The target was protein ActB.

Target sequence: MSLYINEMHILDMRFAAHVSVAEFEQWLARIQHYFEHQRNFVLIMQTDENTEFPEEYRAIQGKWYKQYKQDFYQYCLGFARIAQDDEDRIRLDTPALHKAWHVPYFVSVDKTEAMQWAMQRYL

Starting minibinder sequence: MSTVARLIERLESALAGVRSLEEFFRFYDDARALAAELKDEIVEESGLSPRRVEKLLKQVLEDLAWAYFFSVPSKEEARVYEYAIRKAKQ

The two are predicted to dock like this:
Amino acid sequence: MSLYINEMHILDMRFAAHVSVAEFEQWLARIQHYFEHQRNFVLIMQTDENTEFPEEYRAIQGKWYKQYKQDFYQYCLGFARIAQDDEDRIRLDTPALHKAWHVPYFVSVDKTEAMQWAMQRYL
Amino acid sequence: MSTVARLIERLESALAGVRSLEEFFRFYDDARALAAELKDEIVEESGLSPRRVEKLLKQVLEDLAWAYFFSVPSKEEARVYEYAIRKAKQ
């Protein structure tokens, strides 16, 4: 064997402005695509300050996650959040959230740092 | 340590002691009250707008509900989110 190919899949996702139910469900479906194809990925999430989510988006997300949490634990190599500022970083970088995801979890205000961390999940 | 960081640390410690859904509802009501009490101090300290701080504190509370969500049986999980969403609108 003289050829080795290593693919690094990073889902770099950003919510901004008015998010519809359809867009929120598309976000979940894109992650689910990796489960269906049994493919590893790293998730990077950024939510702009003025983002408005649909009412009850947490309930939609929670129902989805309870259905797919075992797949998430298996295929998600890491979950990075890009914070808007230091107060947002403090909110996101808590022991409770570190435990909630059951995968490696990272929070930074610096997108370059988050990207470097994400690539390290594959090394 | 900032006031928001101290608030979160206090709430995390209290959440660790929650043993039932009913205790979670009491915890959540107390957490909302404490966040509201500290809002002006956080505005002054951070230099963020009052509206930005209000949204930040709402997000802190919703994240705690999310974290608790993973600790309850599936049949009760929707009730945690529904409760947190309802209180956020008040």
């Amino acid at each position: 064997m003289s050829l080795y190919i290593n693919e690094m899949h990073i889902l770099d996702m950003r919510f901004a402005a008015h998010v519809s139910v359809a867009e929120f469900e598309q976000w979940l479906a894109r992650i689910q695509h990796y489960f269906e194809h049994q493919r590893n990925f790293v998730l990077i999430m950024q939510t702009d300050e003025n983002t408005e989510f649909p009412e009850e988006y947490r309930a939609i997300q929670g129902k989805w996650y309870k259905q797919y949490k075992q797949d998430f634990y298996q295929y998600c190599l890491g979950f990075a959040r890009i914070a808007q500022d230091d107060e947002d970083r403090i909110r996101l970088d808590t022991p409770a959230l570190h435990k909630a995801w059951h995968v490696p979890y990272f929070v930074s205000v610096d997108k370059t740092e988050a990207m470097q961390w994400a690539m390290q999940r594959y090394l | 340590m900032s006031t928001v960081a101290r608030l979160i640390e206090r709430l995390e410690s209290a959440l660790a002691g929650v043993r039932s859904l009913e205790e979670f509802f009491r915890f959540y009501d107390d957490a909302r009250a404490l966040a509201a009490e500290l809002k002006d101090e956080i505005v002054e300290e951070s230099g963020l707008s009052p509206r930005r701080v209000e949204k930040l504190l709402k997000q802190v509370l919703e994240d705690l509900a999310w974290a608790y969500f993973f600790s309850v049986p599936s049949k009760e999980e929707a009730r945690v989110y529904e409760y947190a969403i309802r209180k956020a609108k008040q």

All structures and effects on binding described here were computed by a prediction model, and none was measured in the laboratory.

## Candidate 1: R52H

The R52H variant, altered in helix 3, was predicted to bind more weakly than the starting design, which remained the running best. The binder's R52 had rested against target E49 and formed a salt bridge with target D85. With histidine, the complex could not be modelled reliably. This shorter, largely uncharged side chain was probably a poor partner for the acidic patch.

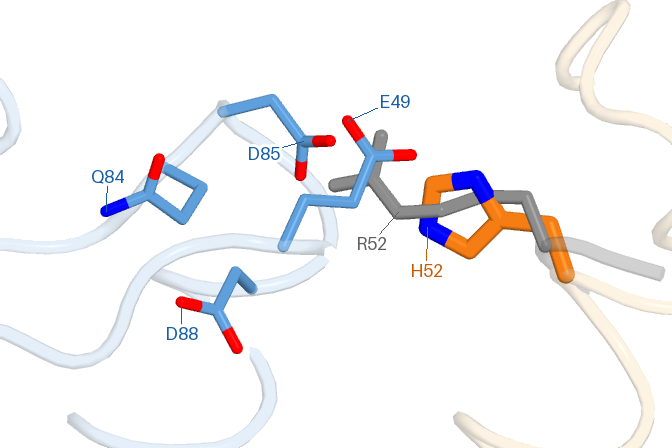
Close-up of R52H, with the old side chain in gray, the new one in orange and target E49, Q84, D85 and D88 in blue. The close-ups each come from a single predicted structure, whose polar contacts are dashed; a bond that most other predictions lack is treated as absent in the text.

## Candidate 2: V60W

As a result of V60W in helix 3, predicted affinity fell sharply. The binder's small valine had lain against target R91, whereas the tryptophan variant yielded no dependable binding arrangement. Because binder L56, Q59 and D63 also gathered around that arginine, there may have been too little room for an indole ring.

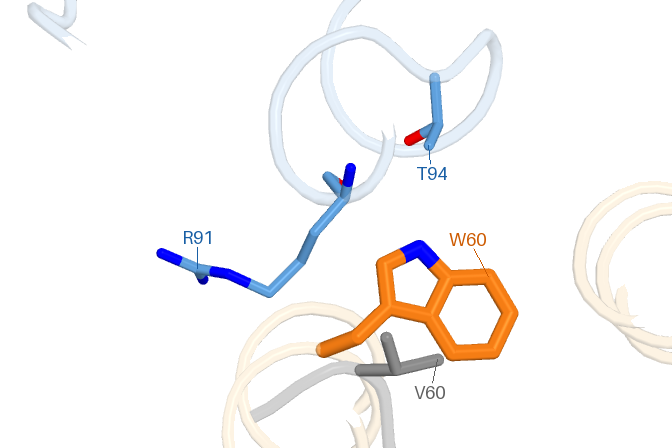
V60W laid onto the earlier design's pose, beside target R91 and T94.

## Candidate 3: R52N

For R52N, the computed verdict was a severely impaired binder. No trustworthy placement emerged to show what became of the arginine's contacts with target E49 and D85. Asparagine, like histidine, lacks the length and full positive charge of arginine, so both results suggested that this position needed a long, basic side chain.

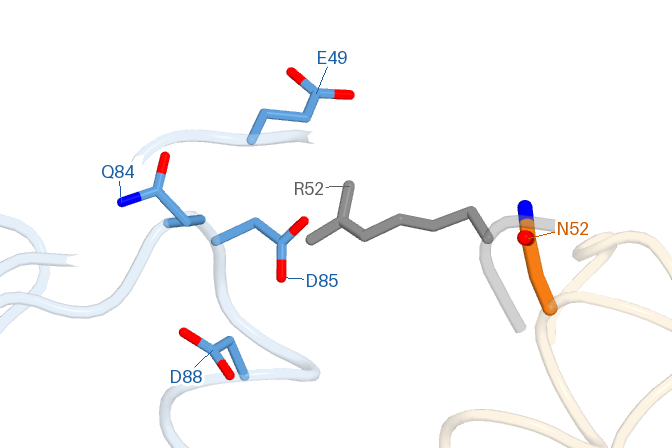
R52N shown with target E49, Q84, D85 and D88.

## Candidate 4: D63S

The modelled interface of D63S, in helix 3, was likely worse than that of the running best. The binder's aspartate had formed salt bridges with target R58 and R91 while touching target L97. The serine variant's position on the target was uncertain, but a neutral hydroxyl presumably could not replace a negative charge between these arginines.

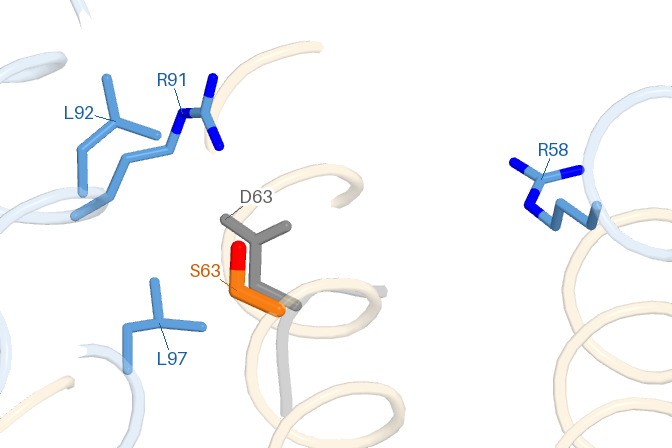
D63S among target R58, R91, L92 and L97.

## Candidate 5: K55N

What K55N in helix 3 produced was essentially unaltered predicted binding, and the mutation was not kept. The lysine had hydrogen-bonded to the backbone of target E49 and T51, and asparagine bonded to target N50 instead. Binder V4, A5 and I8 also gained contacts with target E87, I90 and R91, respectively. This target loop appeared to accept either polar partner.

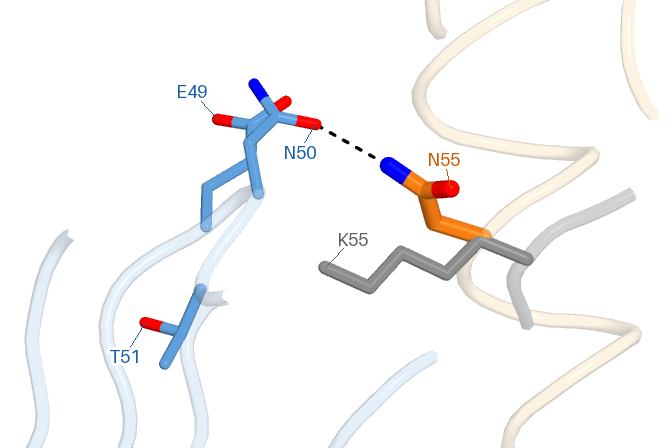
K55N next to target E49, N50 and T51.

## Candidate 6: F70I

The F70I variant, changed in helix 3, was expected to bind more strongly and became the running best. Isoleucine met the same target residues as phenylalanine, Y65 and A100. Elsewhere, binder I8 gained contact with target R91, and binder Y81 lost contact with target A59. The smaller, branched side chain may have fitted this hydrophobic spot better, although the contacts alone did not explain the gain.

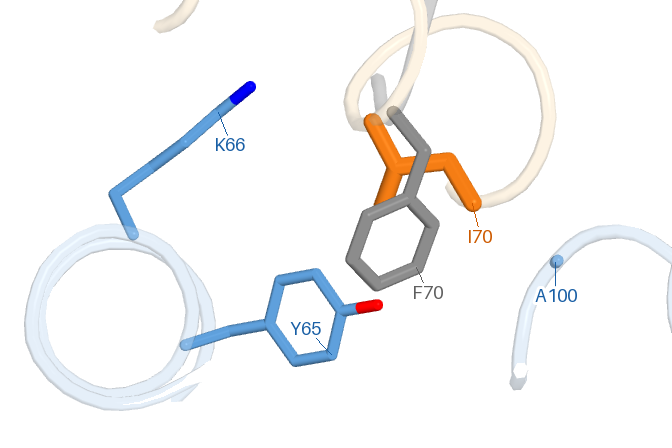
F70I with target Y65, K66 and A100.

## Candidate 7: E77M

With E77M in helix 4, computed affinity dropped far below that of the F70I design. The glutamate had lain against target K66, with which it had also formed a salt bridge in the starting design. The methionine variant could not be placed with confidence. Losing a negative charge beside that lysine was a plausible cause.

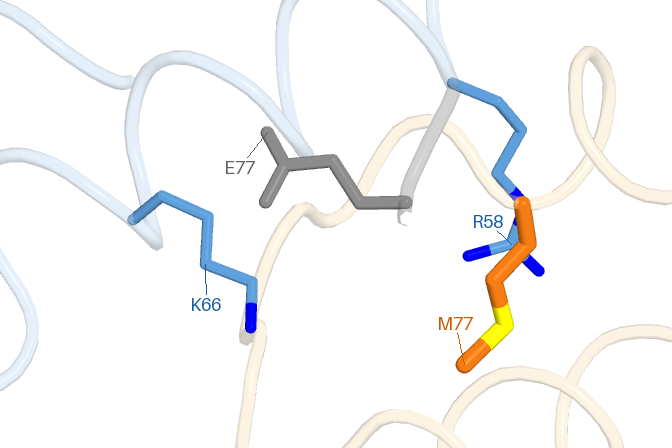
E77M superimposed on the earlier design's pose, with target R58 and K66.

## Candidate 8: D63E

The prediction classed D63E as an impaired binder. Glutamate preserved the salt bridges to target R58 and R91 and the contact with target L97, and it added a bridge to target R81. However, binder I8 shifted from target R91 to T94, and binder F69 lost its packing against target K66. Together with D63S, this suggested that both charge and length mattered, the extra methylene perhaps disturbing the wider fit.

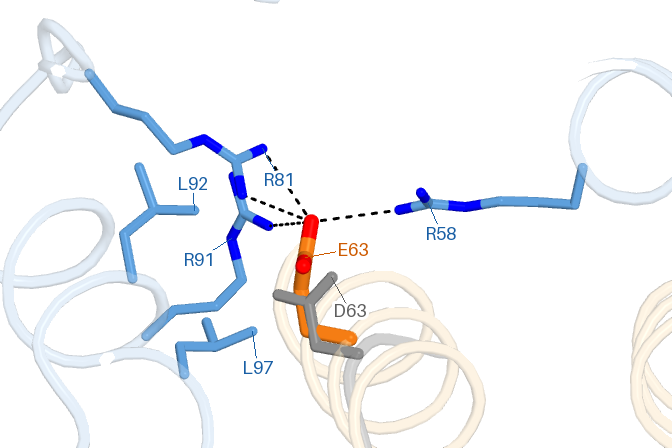
D63E amid target R58, R81, R91, L92 and L97.

## Candidate 9: W66V

With W66V in helix 3, the predicted interface was likely poorer than that of the running best. Tryptophan had covered target Q61, G62, Y65 and W101, whereas valine reached only target R58. The broad ring probably suited a surface that glycine left open and aromatic residues bordered. A new contact between binder Y81 and target G62 apparently did not compensate.

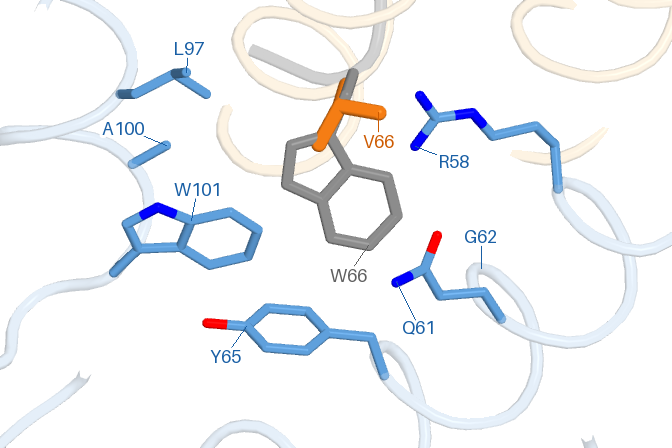
W66V with target residues including R58, Q61, G62, Y65 and W101.

## Candidate 10: S74D

S74D in helix 4 produced tighter predicted binding, making F70I+S74D the running best. Serine had made no consistent contact with the target, and aspartate only grazed target K66. Binder Y81 regained target A59, and binder I85 came against target E55. Attraction between the new carboxylate and the lysine may have helped, since opposite charges interact even without close packing.

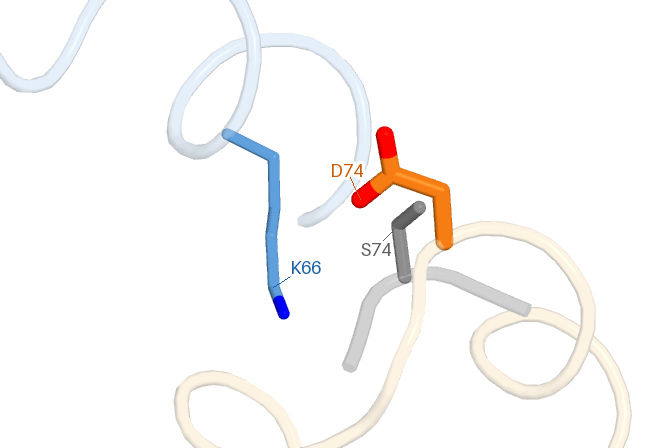
S74D near target K66.

## Candidate 11: I85R

The I85R variant, altered in helix 4, was predicted to bind on a par with the running best and was not adopted. Arginine kept the isoleucine's contact with target E55 and added a salt bridge to it. The cost of desolvating and ordering a flexible, charged side chain may have cancelled the benefit of that pairing.

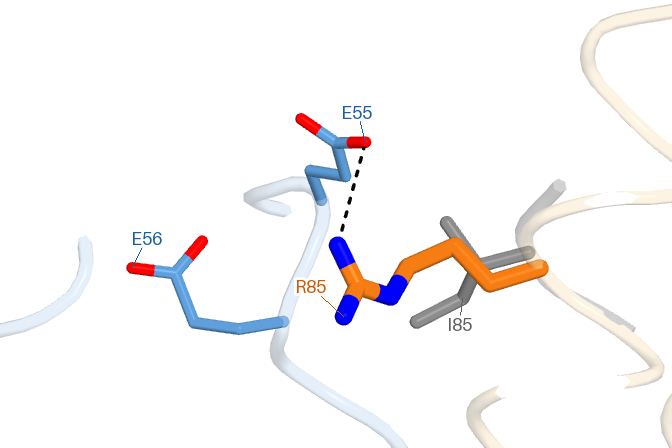
I85R alongside target E55 and E56.

## Candidate 12: Y81E

After Y81E in helix 4, modelled affinity held roughly steady, and tyrosine was retained. The ring had touched target R58 and A59, while glutamate touched only the latter. Binder D74 gained a salt bridge to target K69, but binder V72 lost a backbone hydrogen bond to target K66, and binder I85 left target E55. These changes may have offset one another, and the ring seemed dispensable.

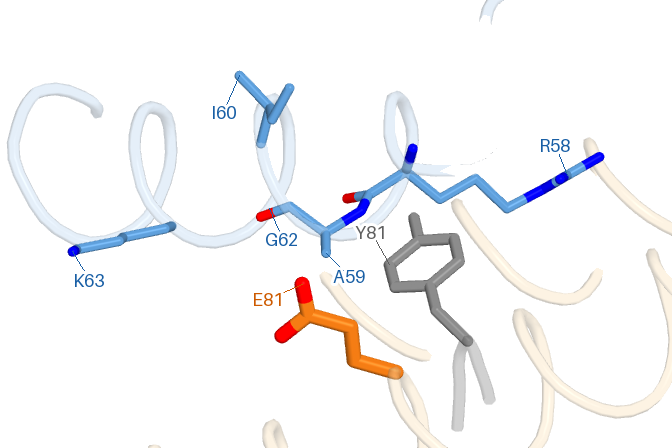
Y81E with target R58, A59, I60, G62 and K63.

## Candidate 13: S46Y

The computed verdict on S46Y, in helix 2, was a greatly impaired binder. Serine and tyrosine both rested against target E87, but the salt bridge between binder E77 and target K66 disappeared. The bulky ring might have shifted how the binder sat, though so small a change in contacts did not fully account for so large a decline.

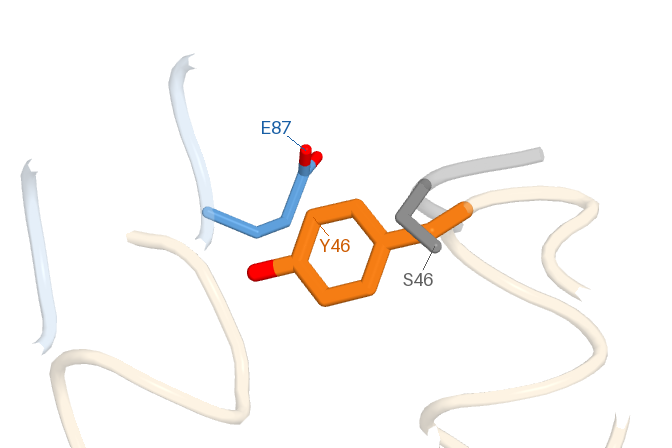
S46Y beside target E87.

## Candidate 14: I8E

For I8E in helix 1, the modelled interface was likely inferior to that of the running best. Isoleucine had nestled against target I90 and R91, whereas glutamate merely brushed these and target T94. Binder E62 gained a salt bridge with target R58, but binder E12, Y81 and I85 lost interactions with target T94, A59 and E55, respectively. A carboxylate was probably ill suited to the nonpolar surface around target I90.

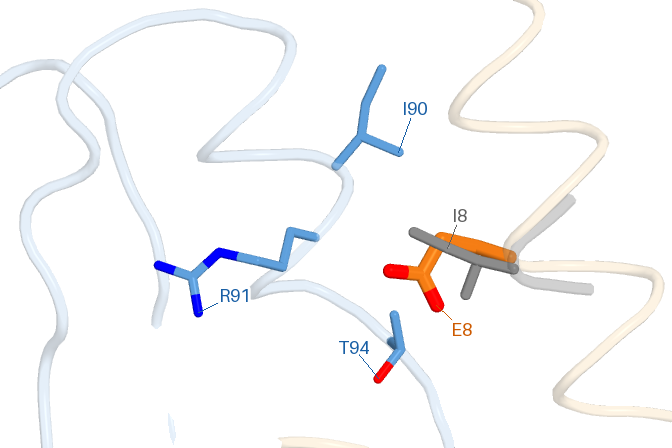
I8E shown with target I90, R91 and T94.

## Candidate 15: F69Y

F69Y in helix 3 left predicted binding about the same and was not carried forward. Tyrosine preserved the phenylalanine's packing against target G62 and K66 and its backbone hydrogen bond to that lysine. It also added hydrogen bonds to the backbone of target G62 and K63, which may simply have replaced bonds to water.

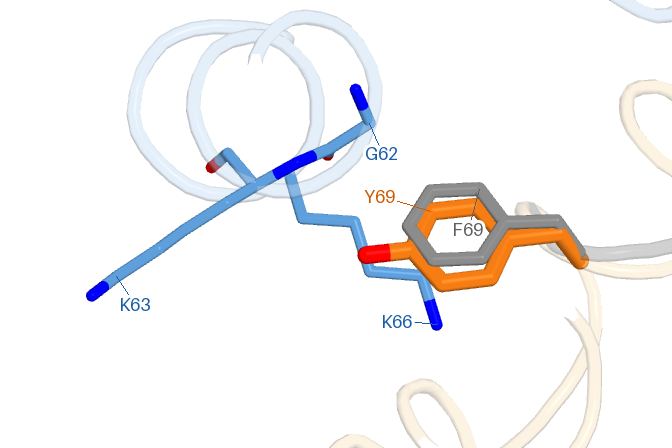
F69Y next to target G62, K63 and K66.

## Candidate 16: E12G

The E12G variant, changed in helix 1, was expected to bind more weakly than the running best. Glutamate had hydrogen-bonded to target T94 and the backbone of target A96 while lying against target P95 and A96. Glycine made no lasting contact, and binder V72, Y81 and I85 also lost interactions with the target. Removing this polar anchor probably loosened the interface, and glycine may also have destabilized the helix.

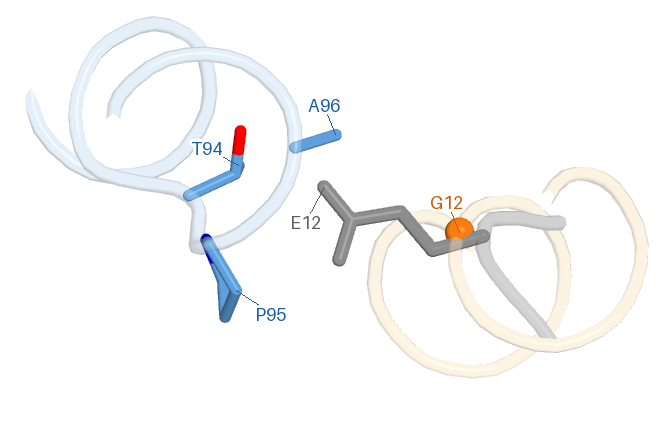
E12G with target T94, P95 and A96.

## Candidate 17: F69A

As a result of F69A, predicted affinity rose greatly, and the mutation was kept. Phenylalanine had pressed against target G62 and K66 and made a backbone hydrogen bond to the lysine. Alanine scarcely reached target K66, which now met binder I70. Since tyrosine had brought no benefit, a ring here may have hindered neighbouring residues from settling against the target, although the contacts did not explain the size of the gain.

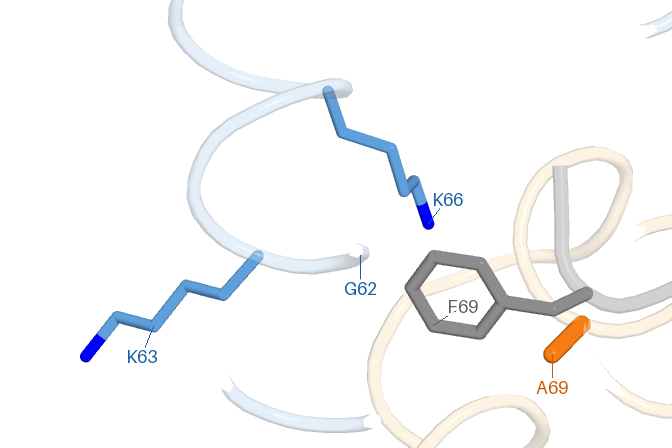
F69A alongside target G62, K63 and K66.

## The final design and the target's preferences

The best design overall was F69A+F70I+S74D. It was predicted to bind far better than the starting design, and its interface was modelled with confidence.

Final sequence: MSTVARLIERLESALAGVRSLEEFFRFYDDARALAAELKDEIVEESGLSPRRVEKLLKQVLEDLAWAYAISVPDKEEARVYEYAIRKAKQ

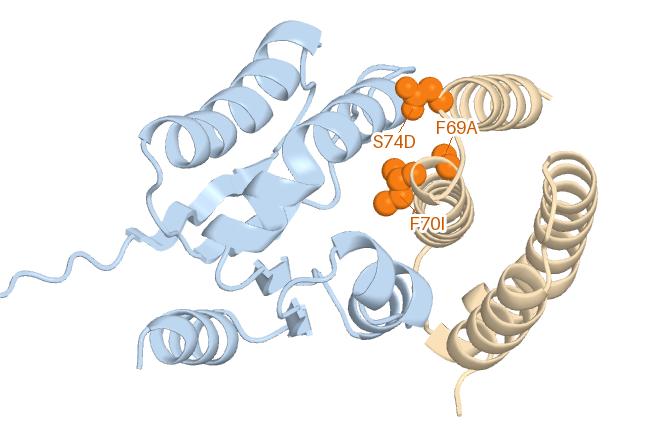
The whole final complex, with the target in pale blue, the binder in pale orange and the side chains that differ from the start as orange spheres.

The predictions favored an interface carried by binder helix 3, with charges matched to the target. They preferred arginine at binder position 52, facing target E49 and D85, and aspartate at position 63, between target R58 and R91. Acidic side chains were also favored at positions 74 and 77 in helix 4, both of which formed salt bridges with target K66 in the final model.

The preferred size of nonpolar side chains varied along the binder: a large aromatic at 66, a compact valine at 60, a branched isoleucine at 70 and a small alanine at 69. In helix 1, the predictions favored hydrophobic I8 against target I90 and hydrogen-bonding E12 at target T94 and A96. Binder positions 55, 81 and 85 each tolerated the one alternative tried.

The predictions argued against bulky rings at binder positions 46 and 60, removing the charge at 52, 63 or 77, lengthening the acid at 63, placing an acid at 8, and cutting back the side chains at 12 or 66. Additional salt bridges and hydrogen bonds did not reliably improve predicted binding, which appeared to depend on side chains whose size, as well as chemistry, suited their place on ActB.